# Mutating a nanobody against methylenetetrahydrofolate reductase

The surface this nanobody covers on methylenetetrahydrofolate reductase from Methylococcaceae is mostly helical, with a few adjoining loops. It mixes charged side chains with exposed tyrosines, a tryptophan and a histidine.

Target sequence: MNISFEIVPRTLDAFEKQYAFVQSLNDCINIINVPDIQRFAMRSWQLARHVDRNQYRFIPHFRAIDFKIESGELYRIIEGYQLDNVLLVTGDPPEGLKRSYCNTDVVDLIRAVRRRFPKLNIYAGFDPHRQGLQHECHYIQRKADAGANGFFSQPFYDHRLVELFAEHMDGLETYIGISPVVTSASQNYWEVKNHVKFPKHFRPDYDWNVEFANRLIGSAAENGWHVYFMPIKVELKKYFERIKLASPSPTTLSVTG

Starting nanobody: EVKLVESGGGLVQPGGSLRLSCAASGFTVSKTLMGWYRQTPGKQRDLVADILSNGFTDYGDSVKGRFTISRDNTKNTVYLQMNSLKPEDTAVYYCARVSAVGPKLKTYWGQGTQVTVSS

Computed backbone of the complex, before any changes:
């Protein structure tokens, strides 16, 4: 089972601090995701030089709305940084004029990038709360047909929903999103902004979120899935000291072919 | 011993140009990742420009098209050509050997050189 950790590149110093924390987790983490956040000075792929790519799979995020396919800019970046992995996301239009944006569809971008880079690991996203299960699974399949070979989810808070998605993700490299929500204010934010439906017994505290994370890790292992941590506004040491991490195994859990 | 010595900073009017130099010793610039960062008071260092060992260059969004990073391997020196300077480019500029190899993330910094853009 692979374990990914999202490091948000607010500043270089903040990135380096979180990177040191990931290294302190006794080699349990083997993948580093870096989001491309509009308001930050550093772009996701510019952190490639700050990650030991012999120890970690480095996955910078790219927003489709930032790249005109015919410009070749994304191809130049992939080649220049010699990237092995990318996560292609739709992106939200900017609230202002800090960056220009395009009408590029993420499915079209995946297809174009796969044509140019046949061996690249192309990841895409999915959101268990965006739309109905059948519609989201159809969207996942469109991305897979376009050339995505793996998927990273937005956070789950209900293991039954994980099982429902697992029935539709057969044969796809899948990373289950885990983001602890340890305050009522954060819970309200997720409910209002991202339309997350928390289960009836959810508690916005460390105990519930640690127990859920450990259960979700077990479910991921049973389904041949992986996990993706997105810890926001939590004490990392306090949260992870009770998380049951295991060292990543080689990709020997692939079916014999 | 790794040493980085920046020079070429100063006071310049808006629209002007400066060329920064970073003389390196203790390693070969063409075999490493080199960069320029800048810092304003009370803020963290921001990426300005990188030059990778393969010659690929990249820039921060706010300077793209105005600044150019280059290197002279015979002098073991990295340059930053800054054109069309704006008041918001006012900062201390640091040369960096940016390391992404080995068990720890390691960045070697120069002493910095002040650039002030003021009318």
């Amino acid at each position: 089972m692979n374990i990914s950790f999202e490091i948000v590149p607010r500043t270089l110093d903040a990135f380096e601090k979180q990177y040191a924390f990931v290294q302190s987790l006794n080699d349990c983490i083997n993948i580093i995701n870096v989001p491309d956040i509009q308001r930050f000075a550093m772009r996701s792929w510019q952190l490639a030089r700050h990650v030991d790519r012999n120890q970690y799979r480095f996955i910078p995020h790219f927003r489709a709305i930032d790249f005109k396919i015919e410009s070749g800019e994304l191809y130049r970046i992939i080649e220049g940084y010699q990237l092995d992995n990318v996560l292609l996301v739709t992106g939200d239009p900017p609230e202002g004029l800090k960056r220009s944006y395009c009408n590029t569809d993420v499915v079209d971008l995946i297809r174009a990038v796969r044509r140019r880079f046949p061996k690249l690991n192309i990841y895409a996203g999915f959101d268990p709360h965006r739309q109905g299960l059948q519609h989201e699974c159809h969207y996942i399949q469109r991305k897979a047909d376009a050339g995505a070979n793996g998927f990273f989810s937005q956070p789950f808070y209900d293991h039954r929903l994980v099982e429902l998605f697992a029935e539709h993700m057969d044969g796809l490299e899948t990373y289950i999103g885990i983001s602890p929500v340890v305050t009522s204010a954060s819970q309200n934010y997720w409910e209002v902004k991202n339309h997350v439906k928390f289960p009836k017994h959810f508690r916005p505290d460390y105990d519930w979120n640690v127990e859920f994370a450990n259960r979700l890790i077990g479910s991921a292992a049973e389904n041949g899935w992986h996990v993706y941590f997105m810890p926001i506004k939590v004490e990392l040491k306090k949260y992870f000291e009770r998380i049951k991490l295991a060292s990543p195994s080689p990709t020997t859990l692939s079916v014999t072919g | 011993e790794v040493k980085l010595v920046e020079s070429g900073g100063g006071l310049v009017q808006p629209g002007g140009s400066l060329r920064l130099s970073c003389a390196a010793s203790g390693f070969t610039v063409s075999k490493t990742l080199m960069g320029w960062y800048r810092q304003t008071p009370g803020k963290q260092r921001d990426l300005v420009a990188d030059i990778l060992s393969n010659g690929f260059t990249d820039y921060g969004d706010s300077v793209k098209g105005r600044f150019t990073i280059s290197r002279d391997n015979t002098k073991n020196t990295v340059y930053l050509q800054m054109n069309s300077l704006k008041p918001e480019d006012t900062a201390v500029y640091y040369c960096a050997r940016v390391s992404a190899v080995g068990p720890k993330l390691k960045t070697y910094w120069g002493q910095g050189t002040q650039v002030t853009v003021s009318s």

All structures and binding outcomes here are computational predictions, not measurements. Numbering runs sequentially along each chain, without an antibody scheme. Each step mutates the baseline, meaning the best design so far, and residues belong to the binder unless marked as the target's.

At the start, CDR2 lies against target Q46, G80 and Y81, and its D50 forms a salt bridge with target R49. CDR3 reaches target Y19, Q23 and H50, while the framework adds packing and salt bridges.

## Step 1: N54I, F56Y

N54I with F56Y is strongly disfavored by the calculation. In the baseline's CDR2, N54 hydrogen bonds to the backbone of target G80, and F56 rests on target R76, G80 and Y81. The variant cannot be placed reliably, but isoleucine's inability to make that bond is a plausible cause of the drop.

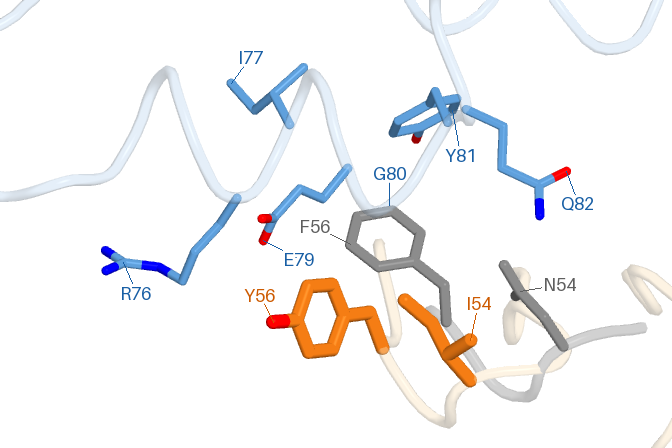
N54I and F56Y near target R76, G80 and Y81, with old side chains gray, new ones orange and target residues blue. These views use one predicted model apiece and draw its polar contacts as dashes; the discussion ignores those that don't recur across predictions.

## Step 2: N54R, F56R

With N54R and F56R, computed binding drops sharply, and no dependable binding mode emerges. Two long cations replace a small amide and a flat ring, so lost fit and repulsion from target R76 are both possible.

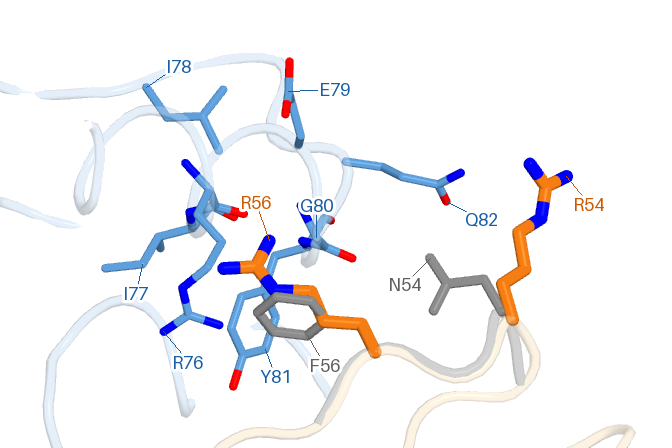
N54R and F56R laid onto the earlier pose, beside target R76, G80 and Y81.

## Step 3: N54Q, D58V, K104H

N54Q, D58V and K104H give a much poorer predicted binder, whose placement is uncertain. D58 normally hydrogen bonds to target W45, Q46 and Y81, which a valine side chain cannot do. That looks costlier than changing K104, which only grazes target Q23, though the three effects cannot be separated.

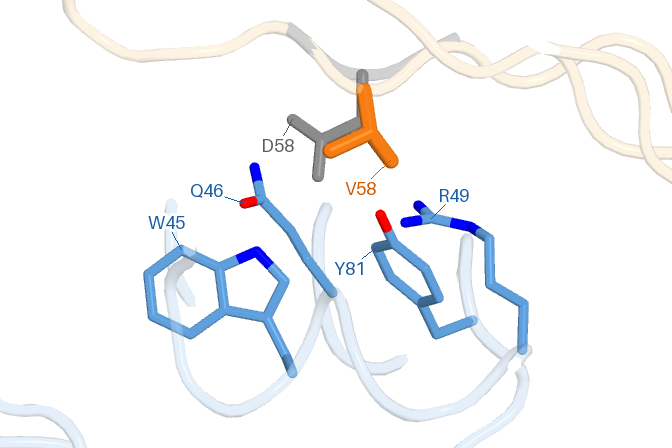
D58V overlaid on the earlier pose, with target W45, Q46 and Y81.

## Step 4: V98D, L105D

V98D and L105D are predicted to impair binding severely. In the baseline, V98 lies against target R49 and H50, and L105 against target Y19 and H50. There is no trustworthy new pose, but partly burying two carboxylates probably costs more than the nearby arginine repays.

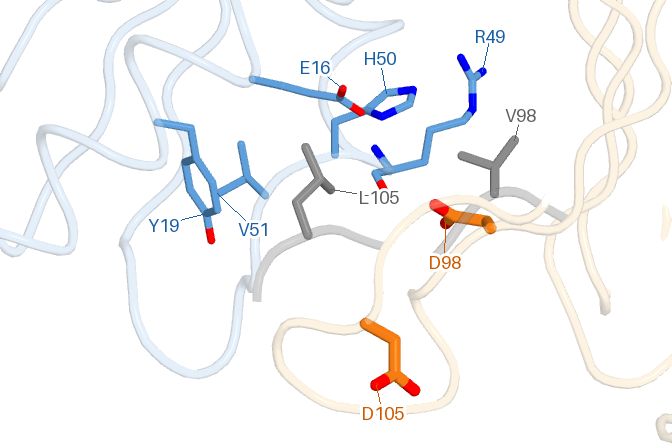
V98D and L105D overlaid on the earlier pose, near target Y19, R49 and H50.

## Step 5: N54S, P103L, L105K

After N54S, P103L and L105K, computed binding goes down, and the complex is not confidently modelled. Serine may fall short of target G80, and lysine brings charge to a packing site. Replacing P103 could also disturb its backbone hydrogen bond to target Q23.

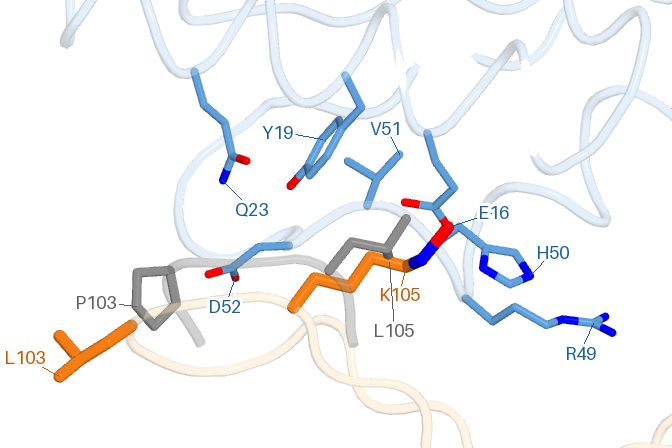
P103L and L105K near target Y19, Q23 and H50.

## Step 6: L33Q, L105V

L33Q with L105V is strongly favored by the calculation and becomes the baseline. Both positions keep their partners: target R49 for Q33 in CDR1, and target Y19 and H50 for V105.

The contacts change elsewhere. A100 now meets target H50 and V51, and the G102 backbone hydrogen bonds to target D52, while D50 and V98 let go of target R49. CDR3 may be settling in a way that outweighs the lost salt bridge, but neither mutation can take sole credit.

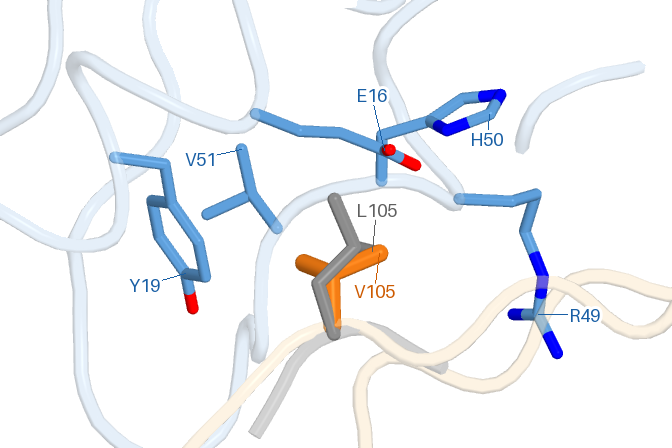
L105V beside target Y19 and H50.

## Step 7: L52I, G102P, V105G

L52I, G102P and V105G leave computed binding about level, so the baseline stays. I52 retains the contact with target Y81, to which D50 gains a hydrogen bond. That may offset CDR3's loss of packing at position 105 and of backbone bonds to target D52 and Q23.

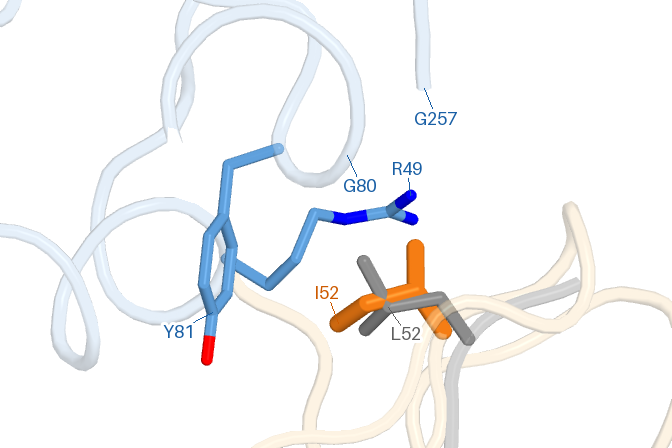
L52I beside target R49 and Y81.

## Step 8: Q33D, G102K, V105L

Q33D, G102K and V105L make a better predicted binder, and all three carry forward. D33 still lies against target R49, while D50 regains its salt bridge there and hydrogen bonds to target Y81. K102 loses the backbone bond to target D52, and L105 only brushes target Q23, so the gain plausibly comes from the acidic surroundings of the target's arginine.

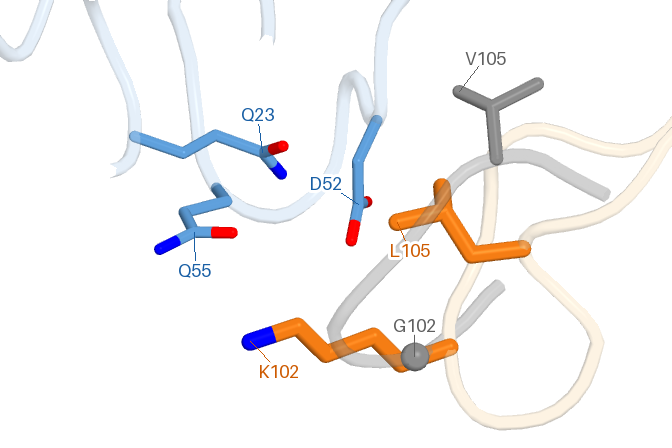
G102K and V105L near target Q23, D52 and Q55, with the old binder laid onto the new pose.

## Step 9: T28A, A100F

T28A and A100F leave predicted binding essentially unchanged, and neither is kept. Position 28 has no consistent target contact, and F100 meets target H50, V51 and D52, as alanine does. Gains elsewhere, including a D33 backbone bond to target R49, may balance V98 losing that arginine.

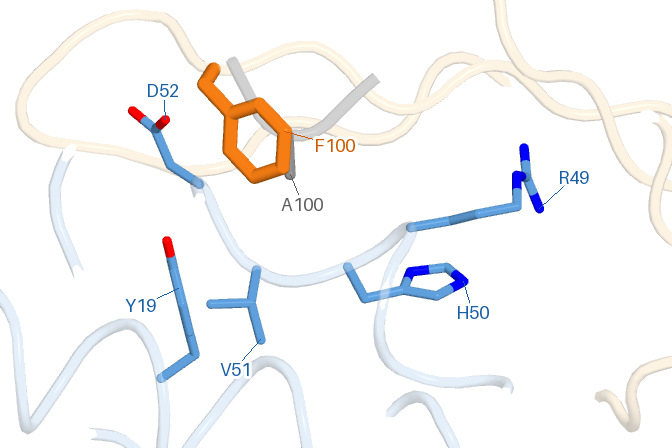
A100F against target H50, V51 and D52.

## Step 10: N54S, Y59T

N54S with Y59T is disfavored by the calculation. Two hydrogen bonds fade to marginal contacts: N54 to target G80, and the Y59 backbone to target Q46. Serine is probably too short, and branched threonine may shift the backbone.

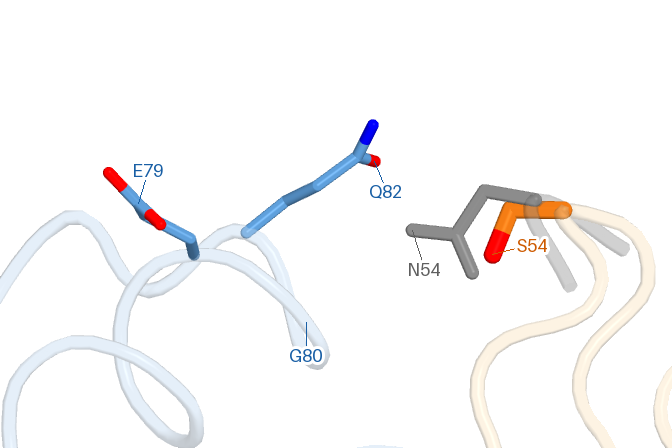
N54S beside target G80.

## Step 11: N54Q, F56W, A100N

With N54Q, F56W and A100N, computed binding falls steeply. Q54 and W56 preserve the old contacts around target G80, whereas N100 leaves target H50 and only skims target V51 and D52. That lost packing may contribute, but the contacts do not fully explain so large a drop.

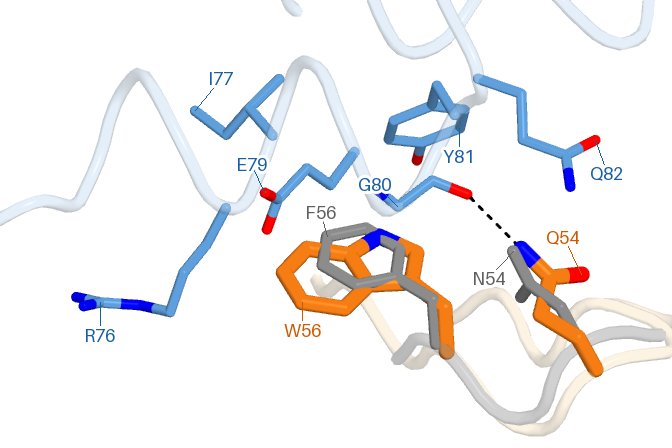
N54Q and F56W near target R76, G80 and Y81.

## Step 12: A100F, P103G

A100F with P103G is predicted to improve binding and becomes the baseline. F100 adds target Y19 to alanine's contacts, and G103 makes a backbone bond to target Q23 that the baseline's proline lacks. The D33 backbone also bonds to target R49, and Y37 and L105 gain packing on target H50 and E16, respectively.

Since A100F brings no net gain alongside T28A, glycine's flexibility may be what lets the loop and ring settle together.

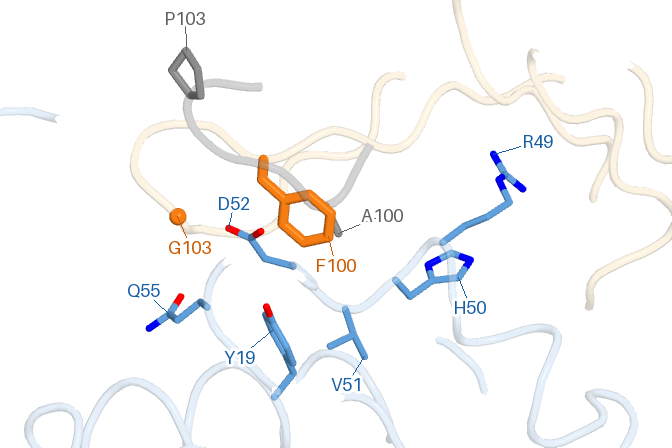
A100F and P103G near target Y19, H50, V51 and D52.

## Step 13: G35E, F56W, A96V

G35E, F56W and A96V yield a far poorer predicted binder. E35 gains a salt bridge to target R49 and a hydrogen bond to target H50, W56 adds target I77, and V96 has no stable contact. However, D33 and Y37 lose their hydrogen bonds to target R49. Glutamate may crowd an established network, and tryptophan may fit poorly despite touching more.

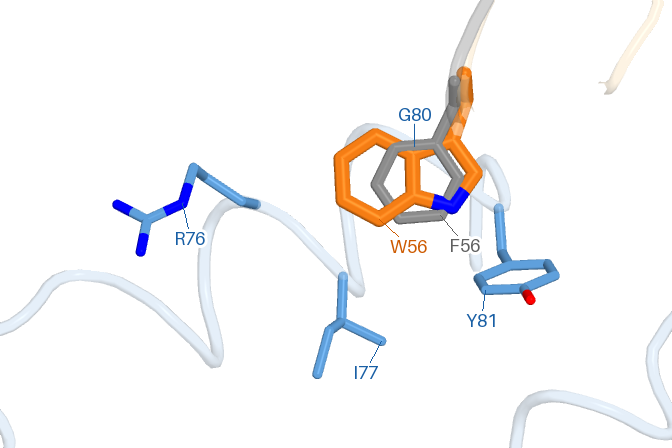
F56W against target R76, I77, G80 and Y81.

## Step 14: D33N, F100A

D33N and F100A are predicted to impair binding. N33 keeps the backbone bond to target R49 but loses the packing, and A100 holds target D52 while giving up target Y19, H50 and V51. Losing the charge, the ring or both could be responsible.

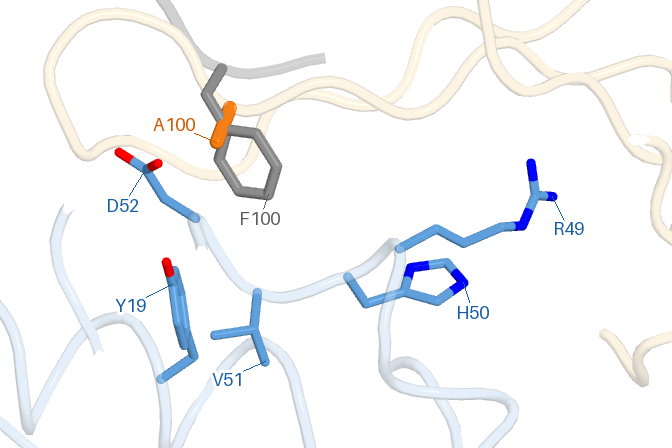
F100A near target Y19, H50, V51 and D52.

## Step 15: D58Y, F100I

D58Y with F100I is heavily disfavored by the calculation. Y58 packs more widely and still hydrogen bonds to target W45, but loses the bonds to target Q46 and Y81. Of F100's partners, I100 retains only target D52. Extra bulk at position 58 apparently cannot cover these losses.

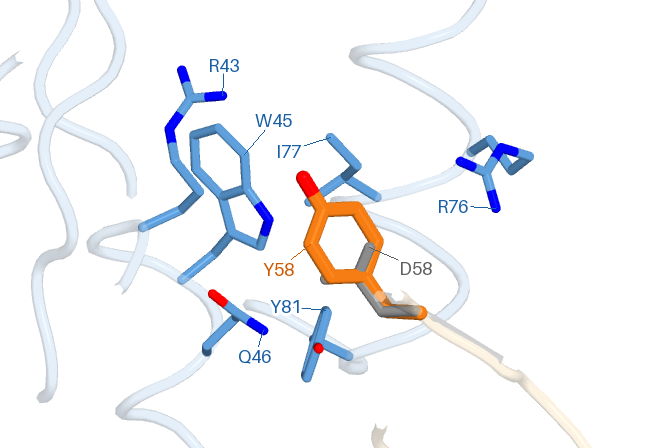
D58Y among target W45, Q46, I77 and Y81.

## Step 16: D33Y, N54H, F56T

D33Y, N54H and F56T send computed binding far down. The nanobody adopts a different pose, with Y33 on target R76 and E79, H54 disengaged and T56 just reaching target R116. Changing the contacts with target R49, G80 and Y81 together probably removes too much support for the original orientation.

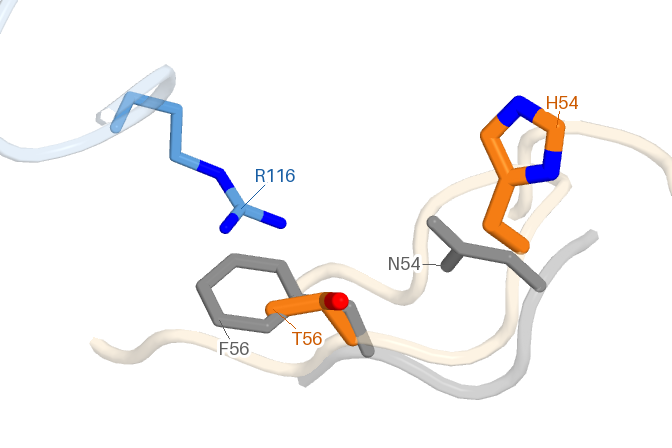
N54H and F56T with target R116, the old binder laid onto the new pose.

## Step 17: T32S, T107V

T32S and T107V are roughly neutral in the calculation and are not adopted. Position 32 stays without a lasting contact, and position 107 only grazes target E16 either way. Modest contact shifts around target R49 and H50 have little apparent net effect.

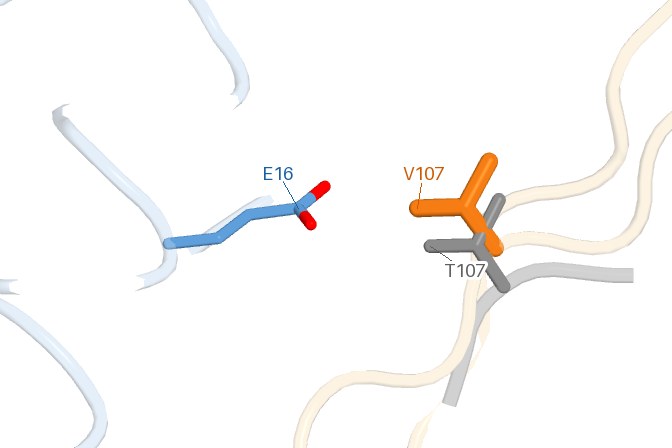
T107V near target E16.

## The resulting design

The best design comes from step 12 and is a far better predicted binder than the start. It carries L33D, A100F, G102K and P103G, with position 105 back at leucine, and its interface is confidently modelled.

Final sequence: EVKLVESGGGLVQPGGSLRLSCAASGFTVSKTDMGWYRQTPGKQRDLVADILSNGFTDYGDSVKGRFTISRDNTKNTVYLQMNSLKPEDTAVYYCARVSFVKGKLKTYWGQGTQVTVSS

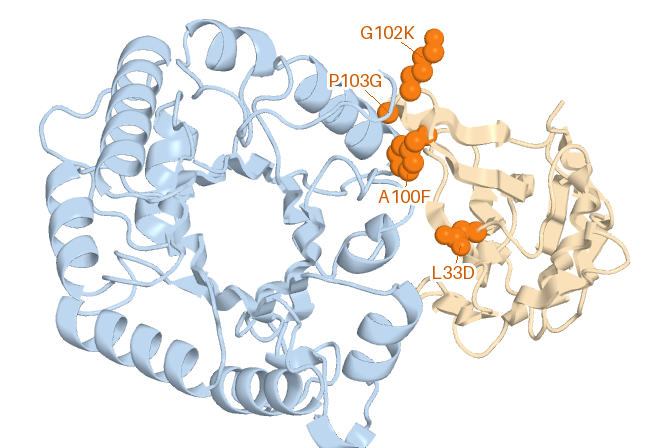
The final complex, with the target pale blue, the binder pale orange and side chains that differ from the start as orange spheres.

## What this target wants

The predictions favor keeping CDR2 as it is: N54 to bond with the target G80 backbone, F56 to cover target R76 and Y81, and D58 to bond with target W45, Q46 and Y81. Every variant changing one of these is disfavored, although each carries several mutations.

Around target R49, they favor the short acids D33 and D50, supported by Y37. In CDR3, they favor hydrophobic V98, F100 and L105 over the patch around target Y19 and H50, with F100 accompanied by flexible G103. Framework salt bridges, from D61 to target R43 and R99 and from K64 to target E73, persist but are untested.

The calculations argue against paired acids at positions 98 and 105, paired arginines at 54 and 56, and larger side chains whose new contacts come at the expense of existing hydrogen bonds.